# A minibinder for bacterial ribosomal protein uL30

## The starting design

The target was uL30, a protein of the bacterial large ribosomal subunit, and the binder was a 94-residue minibinder. All structures and outcomes described here were computed, and none was measured in an experiment.

Target sequence: MTEKKVTFFYVKQVKSTIARPKDQKATIKGMGLGKLNKIVKLADTPAARGMQQKVHHLTVVVDEAEYTAYTAK

Starting binder: QNRIKRIIKKIYEMIINYLEKAGDRPISADEFNDFIDDLMKIYALSEDELDELEDILDDRFGDVFEDLVKAKSKKEREAPVKKLSILFNKFINQ

This is the structural model for those sequences.
Amino acid sequence: MTEKKVTFFYVKQVKSTIARPKDQKATIKGMGLGKLNKIVKLADTPAARGMQQKVHHLTVVVDEAEYTAYTAK
Amino acid sequence: QNRIKRIIKKIYEMIINYLEKAGDRPISADEFNDFIDDLMKIYALSEDELDELEDILDDRFGDVFEDLVKAKSKKEREAPVKKLSILFNKFINQ
């Protein structure tokens, strides 16, 4: 039986929070986002997935290659 | 800094025109957010310039923008439009 490793997923902010309700702004900040085009690495947990789903209209899930290119800047 | 002020002046003018064309049609938060995001894309902004523009729009005008999208008619929008004009004039004249 192999030990399960912590997995991650990556979220990019593709829309600003301008004029959005304050609870959506707080969720974006709680994810470590807050700036257009920022990409964050999140532990793949139900809580993190729930945050992304709450703001799915402002974000997209991206792959590791895109995150790596973002961090190489 | 002078470029960001010019951009914000143009964004303000576009917002006023957009609100006048909307008349009594409500403007949702989704619609207004998309409109503002599209306006920011018109300019070839560096990452630092985009960050500064987002911060200014959110910090100085964010509460008024929320009031604009809560209004259900042209009449309800009159107060936040006046507040927007005041905040914009204070910003551009400092």

The binder met the target with its second and third helices. Helix 2 lay along the target loop from K15 to R20, while helix 3 reached target K22, K25, K35 and L36. Binder I36, M40, L57 and F65 gathered around target I18, and acidic side chains paired with the surrounding lysines and arginine. Each mutant was built on, and compared with, the best design so far, called the baseline.

## The loop around target I18

The first mutation was N33S. Binder N33 had hydrogen-bonded to target S16, R20 and the backbone of S16 and I18. The mutant came out ahead in the prediction and became the baseline. Serine kept the I18 backbone bond, and binder D34 and D37 gained salt bridges to target R20, although D63 lost its bridge to target K22. The smaller side chain may have let the arginine settle among the acids.

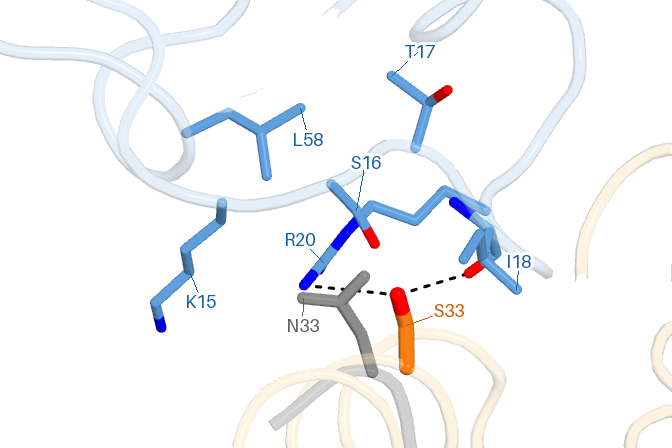
N33S near target S16, I18 and R20, with the old side chain in gray, the new one in orange and target residues in blue. Dashes in these pictures mark polar contacts in a single prediction; the text goes by what most predictions agree on, which may be fewer bonds.

Next came A29S and E66M. Binder A29 had only grazed target A19 and P21, and E66 was by then hardly reaching target K22 and K25. Predicted binding was improved, and both were kept. S29 and S33 now hydrogen-bonded to the target A19 backbone, while M66 lay against A19 and R20. Either the hydroxyl or the flexible nonpolar chain could have supplied the gain.

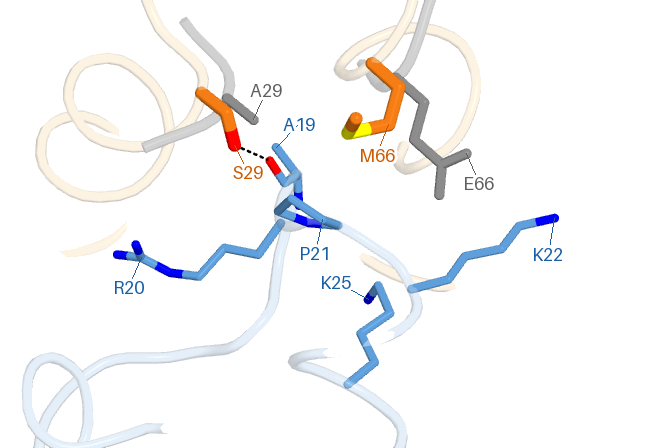
A29S and E66M beside target A19, R20, P21, K22 and K25.

S33N was paired with D34N. Binder S33 had bonded to the backbone of target I18 and A19, and D34 had bridged to target K15 and R20. This mutant was inferior by the score. N33 recovered its original bonds, but N34 managed only a hydrogen bond to K15. Both the longer side chain and the lost charge plausibly contributed.

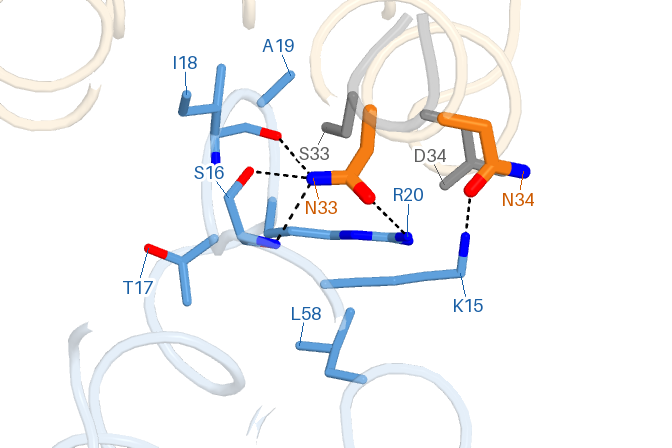
S33N and D34N along the target loop from K15 to R20.

## Target L36 and the central loop

L50I altered a binder leucine that rested against target L36. It was predicted to weaken binding and was dropped. Isoleucine still touched L36, but binder E54, D58 and M66 lost contacts with target K35, I18 and R20, respectively. Branching closer to the backbone may have shifted how helix 3 sat.

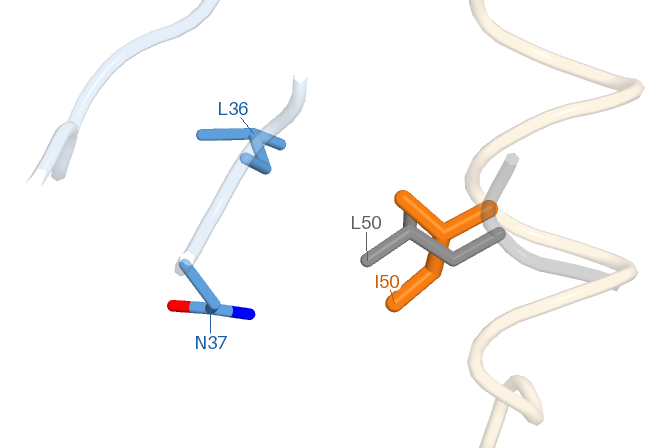
L50I next to target L36 and N37.

S33W and D37T replaced the binder serine bonded to the target I18 and A19 backbone and the aspartate bonded to target S16. The mutant fell far behind in the prediction, with no reliable bound arrangement. Tryptophan probably crowded the loop, though the loss of the aspartate may also have mattered.

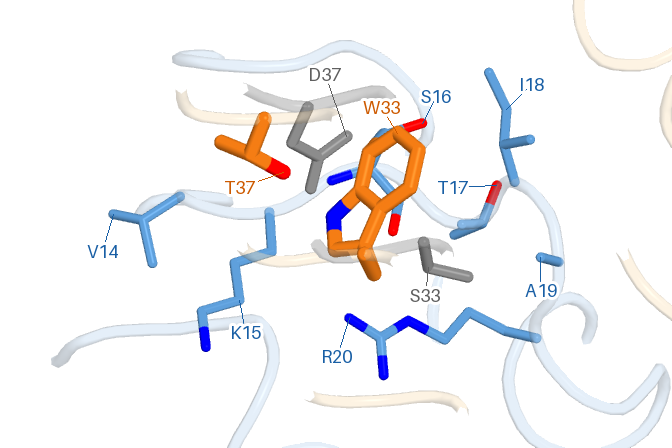
S33W and D37T beside target V14 through R20.

D30W, S33L and L50Q changed three binder contacts: a salt bridge to target R20, the bonds to the loop backbone and the contact with target L36. Predicted binding was sharply reduced, and the binder could not be placed with confidence. Added bulk at the loop and a polar group at L36 were both plausible causes.

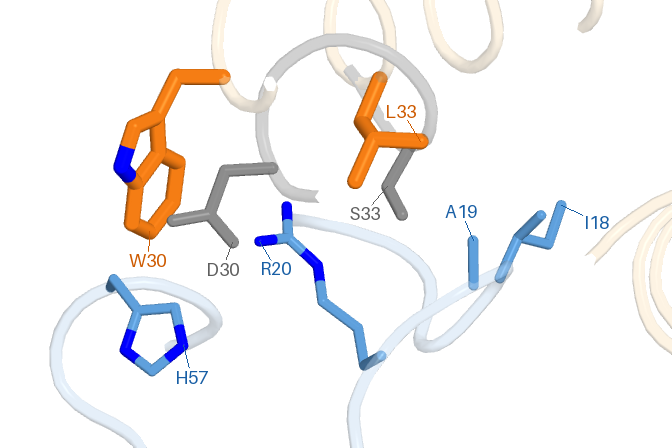
S33L and D30W near target I18, A19, R20 and H57.

S33T added a methyl group to the binder serine that held the backbone of target I18 and A19. The prediction put it behind the baseline. Threonine kept the I18 bond and added one to target R20, but the A19 bond went, as did the bridge from binder D34 to R20 and the contact of binder L50 with target L36. Even one extra methyl seemed hard to accommodate.

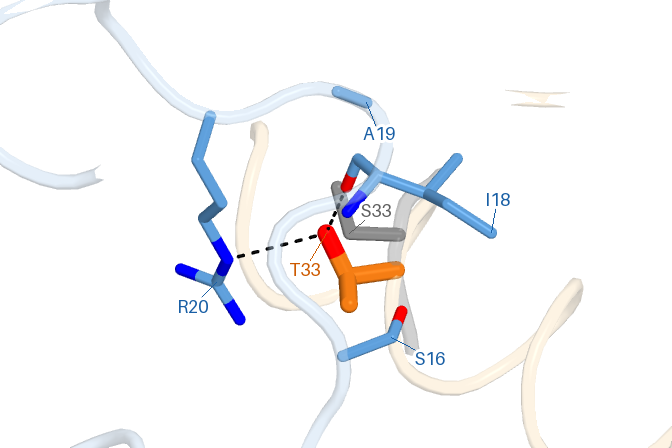
S33T beside target S16, I18, A19 and R20.

## The flanks at target A19, K25 and K35

S29L and L50E replaced the binder's hydroxyl at the target A19 backbone and its leucine at target L36. The result was far inferior by the score, and no dependable complex emerged. Each mutation mismatched its partner, offering a hydrocarbon to polar backbone or a charge to a leucine, so either could have been responsible.

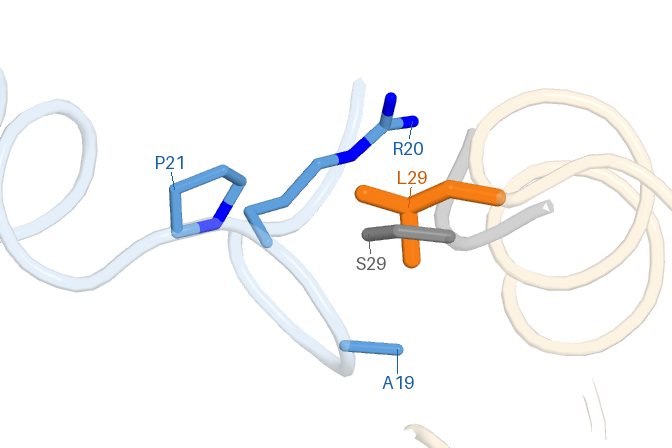
S29L near target A19, R20 and P21.

S29L was also combined with D58Q, where the binder aspartate had touched target I18 and bridged to target K25. The pair was predicted to weaken binding greatly. L29 leaned on target P21 without the backbone bond, and Q58 kept only the I18 contact. Giving up two polar anchors was the likely cost.

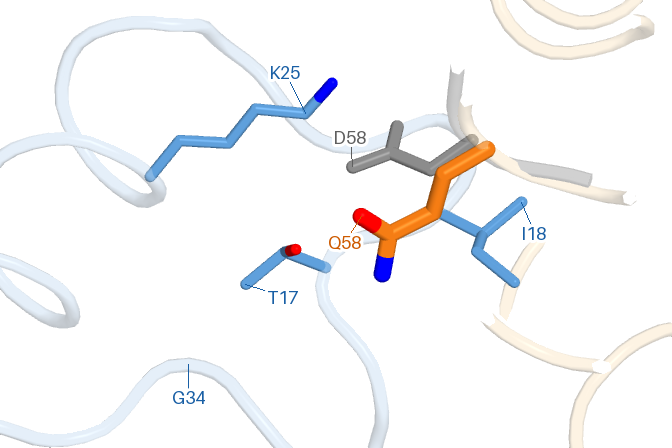
D58Q among target T17, I18, K25 and G34.

L50V and D55G shortened the binder side chains that touched target L36 and bridged to target K35. Predicted binding was reduced. Valine still reached L36, but glycine made no lasting contact, and binder E54 traded target K35 for I18. The missing charge, the shorter valine or glycine's tendency to loosen a helix could each have contributed.

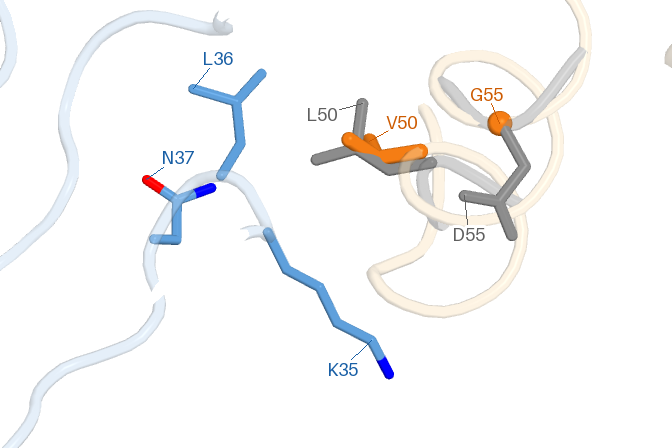
L50V and D55G near target K35, L36 and N37.

## Helix 2 and its surroundings

L39Q and I42F changed two binder residues with no steady hold on the target. Predicted binding was essentially unchanged, and the baseline stayed. Neither new residue engaged the target, which probably explained the tolerance. Binder S33 merely exchanged its bond to the target A19 backbone for one to R20.

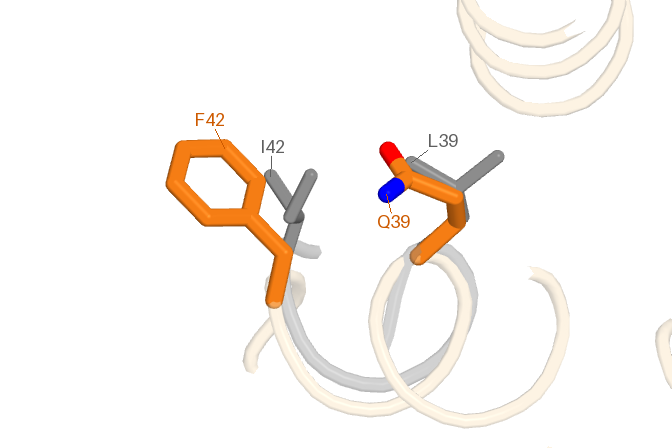
L39Q and I42F, with no target residue near enough to be drawn.

D30P and F32L replaced a binder aspartate bridged to target R20 and a phenylalanine resting on target A19. This mutant was superior by the score and became the baseline. Proline scarcely touched R20, while leucine kept the A19 contact. Binder S33 switched its bond from target A19 to R20, D58 bonded to target T17, and M66 reached target P21. Proline may have steadied the start of the helix, or leucine may have allowed a closer fit.

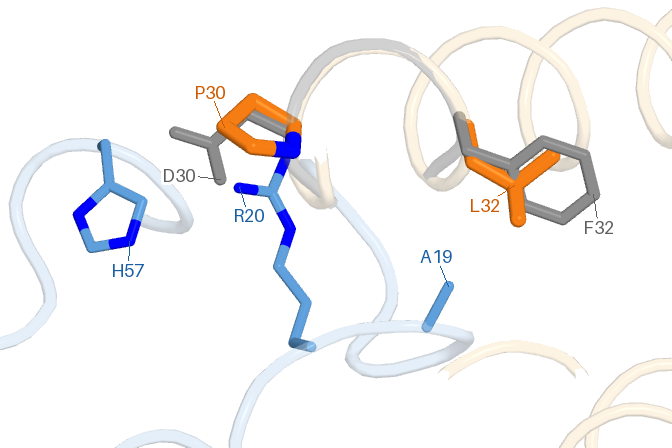
D30P and F32L near target A19, R20 and H57.

L32R and D37W followed, at the binder's contacts with target A19 and S16. Predicted binding dropped steeply, leaving no trustworthy placement. Arginine brought positive charge to an already basic surface, and tryptophan put a large ring where an acid had bonded to the backbone. Either might have disrupted the interface.

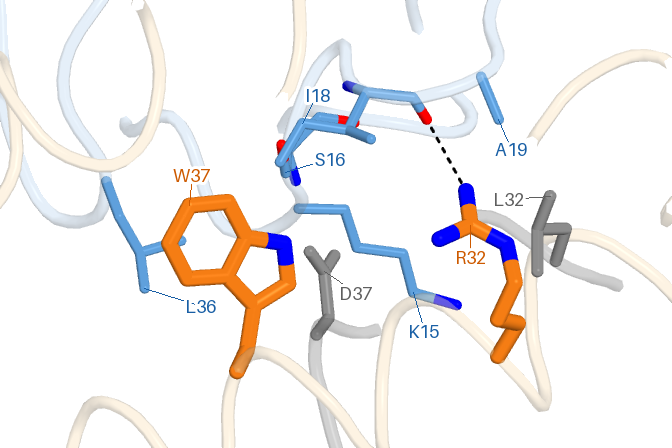
L32R and D37W near target K15, S16, I18, A19 and L36.

## Both helices, from target I18 to L36

I36F, L50Y and D58Q were tested together. Binder I36 had lain against target I18, L50 was now only brushing target L36 and N37, and D58 had engaged target T17, I18 and K25. The mutant came out far behind in the prediction. F36 touched target I18 and A19, and Y50 touched L36, but Q58 met K25 without a salt bridge. Binder E54 lost its hold on target K35 and L36, suggesting that the rings may have displaced helix 3.

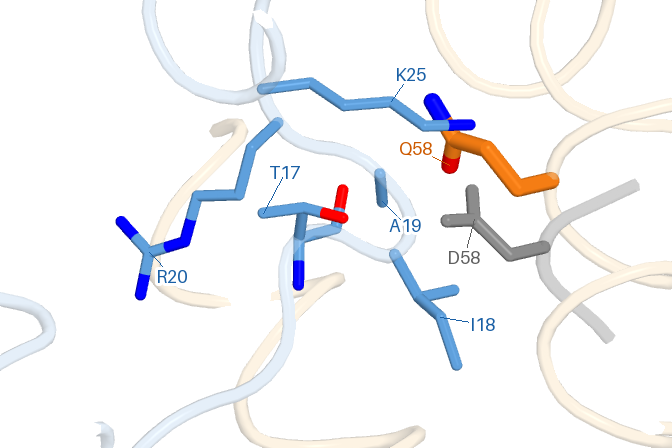
D58Q near target T17, I18, R20 and K25.

P30L changed a binder proline that made only glancing contact with target R20. Predicted binding was greatly reduced. Leucine touched R20 just as lightly, and only the bond from binder D58 to target T17 disappeared. The contacts did not explain so large an effect, though a role for this position in shaping the helix was possible.

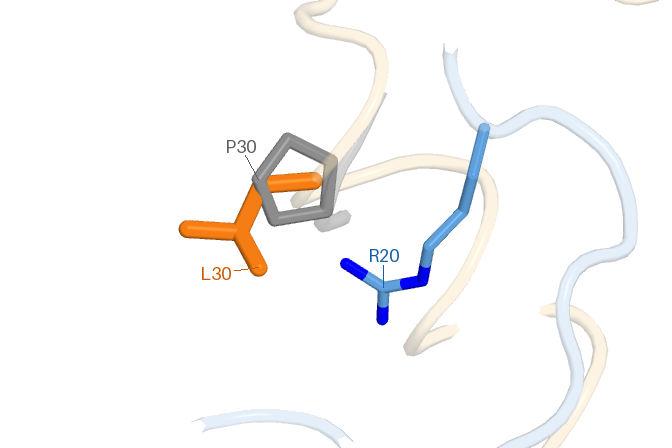
P30L beside target R20.

D51Q and D58W removed the binder acids that bridged to target K35 and K25. The pair was predicted to weaken binding and was set aside. Q51 still touched K35, and W58 lay against target T17 and K25, but both bridges were gone, along with that from binder D55 to K35. Surface contact apparently did not make up for the lost charge pairing.

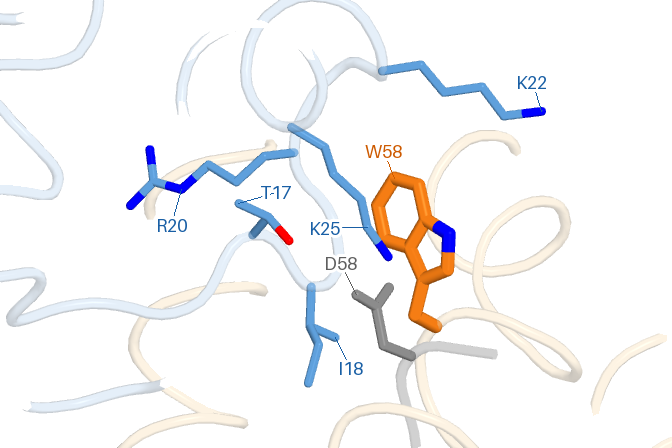
D58W near target T17, I18, R20, K22 and K25.

E47D, D51N and D58E changed a binder glutamate that hardly reached target K73 and the aspartates bridged to target K35 and K25. The mutant came out ahead in the prediction, and all three were kept. D47 bonded to target N37 and bridged to K73. N51 gave up its salt bridge but bonded to the target L36 backbone, while E58 preserved the K25 bridge. Binder K41 also bonded to the target V14 backbone, and E54 took over from D37 at the target S16 side chain. The wider polar network probably helped, but no mutation could be credited alone.

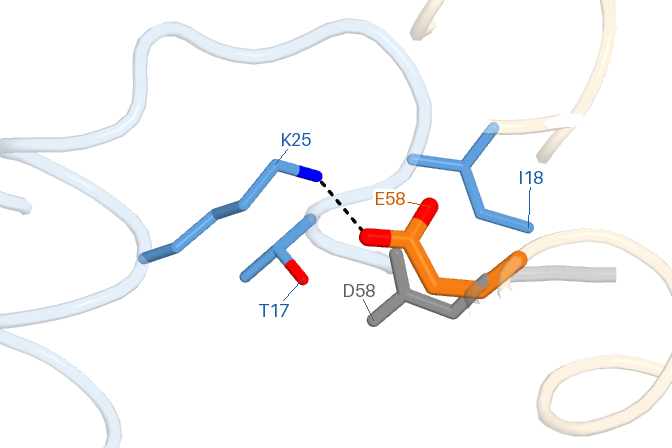
D58E near target T17, I18 and K25.

## The final design

The best design carried A29S, D30P, F32L, N33S, E47D, D51N, D58E and E66M. It was far superior to the start by the score, and its interface was predicted with confidence.

Final binder: QNRIKRIIKKIYEMIINYLEKAGDRPISSPELSDFIDDLMKIYALSDDELNELEDILEDRFGDVFMDLVKAKSKKEREAPVKKLSILFNKFINQ

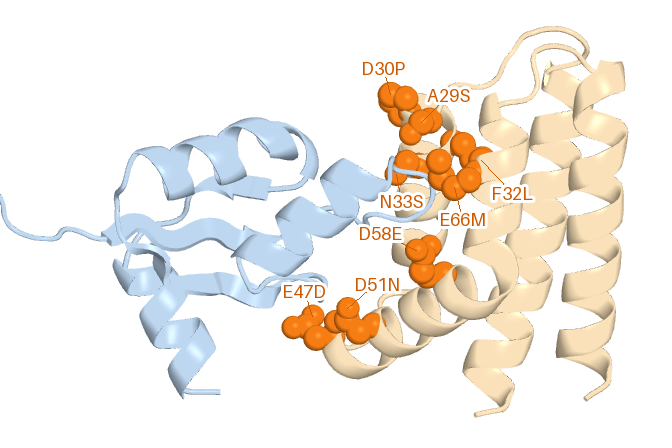
The final complex, with the target in pale blue, the binder in pale orange and the side chains that differ from the start as orange spheres.

## What this target wants

The predictions favored a nonpolar center, with binder I36, M40, L57 and F65 around target I18, and L32 and M66 at target A19. Opposite target L36, leucine at binder position 50 beat isoleucine, and no mutant that replaced it came out ahead. Beside the central loop, serine at binder position 33 did better than asparagine or threonine. Serine at 29 and proline at 30 each arrived in a successful pair, and proline was strongly preferred to leucine.

Around this center, the favored design placed acids opposite the target's basic residues: binder D34 at K15 and R20, D47 at K73, D55 at K35 and E58 at K25. Binder D37, K41 and N51 bonded to the target backbone, and E54 bonded to target S16. Not every salt bridge appeared essential, since those from binder positions 30 and 51 were lost in improved mutants.

The predictions argued against bulky side chains at binder positions 29, 30, 33 and 37, polar or charged ones at 50, and removing the charge at 34, 55 or 58. Most of these warnings came from combined mutations, so they were less certain than the single-mutation results at positions 30, 33 and 50.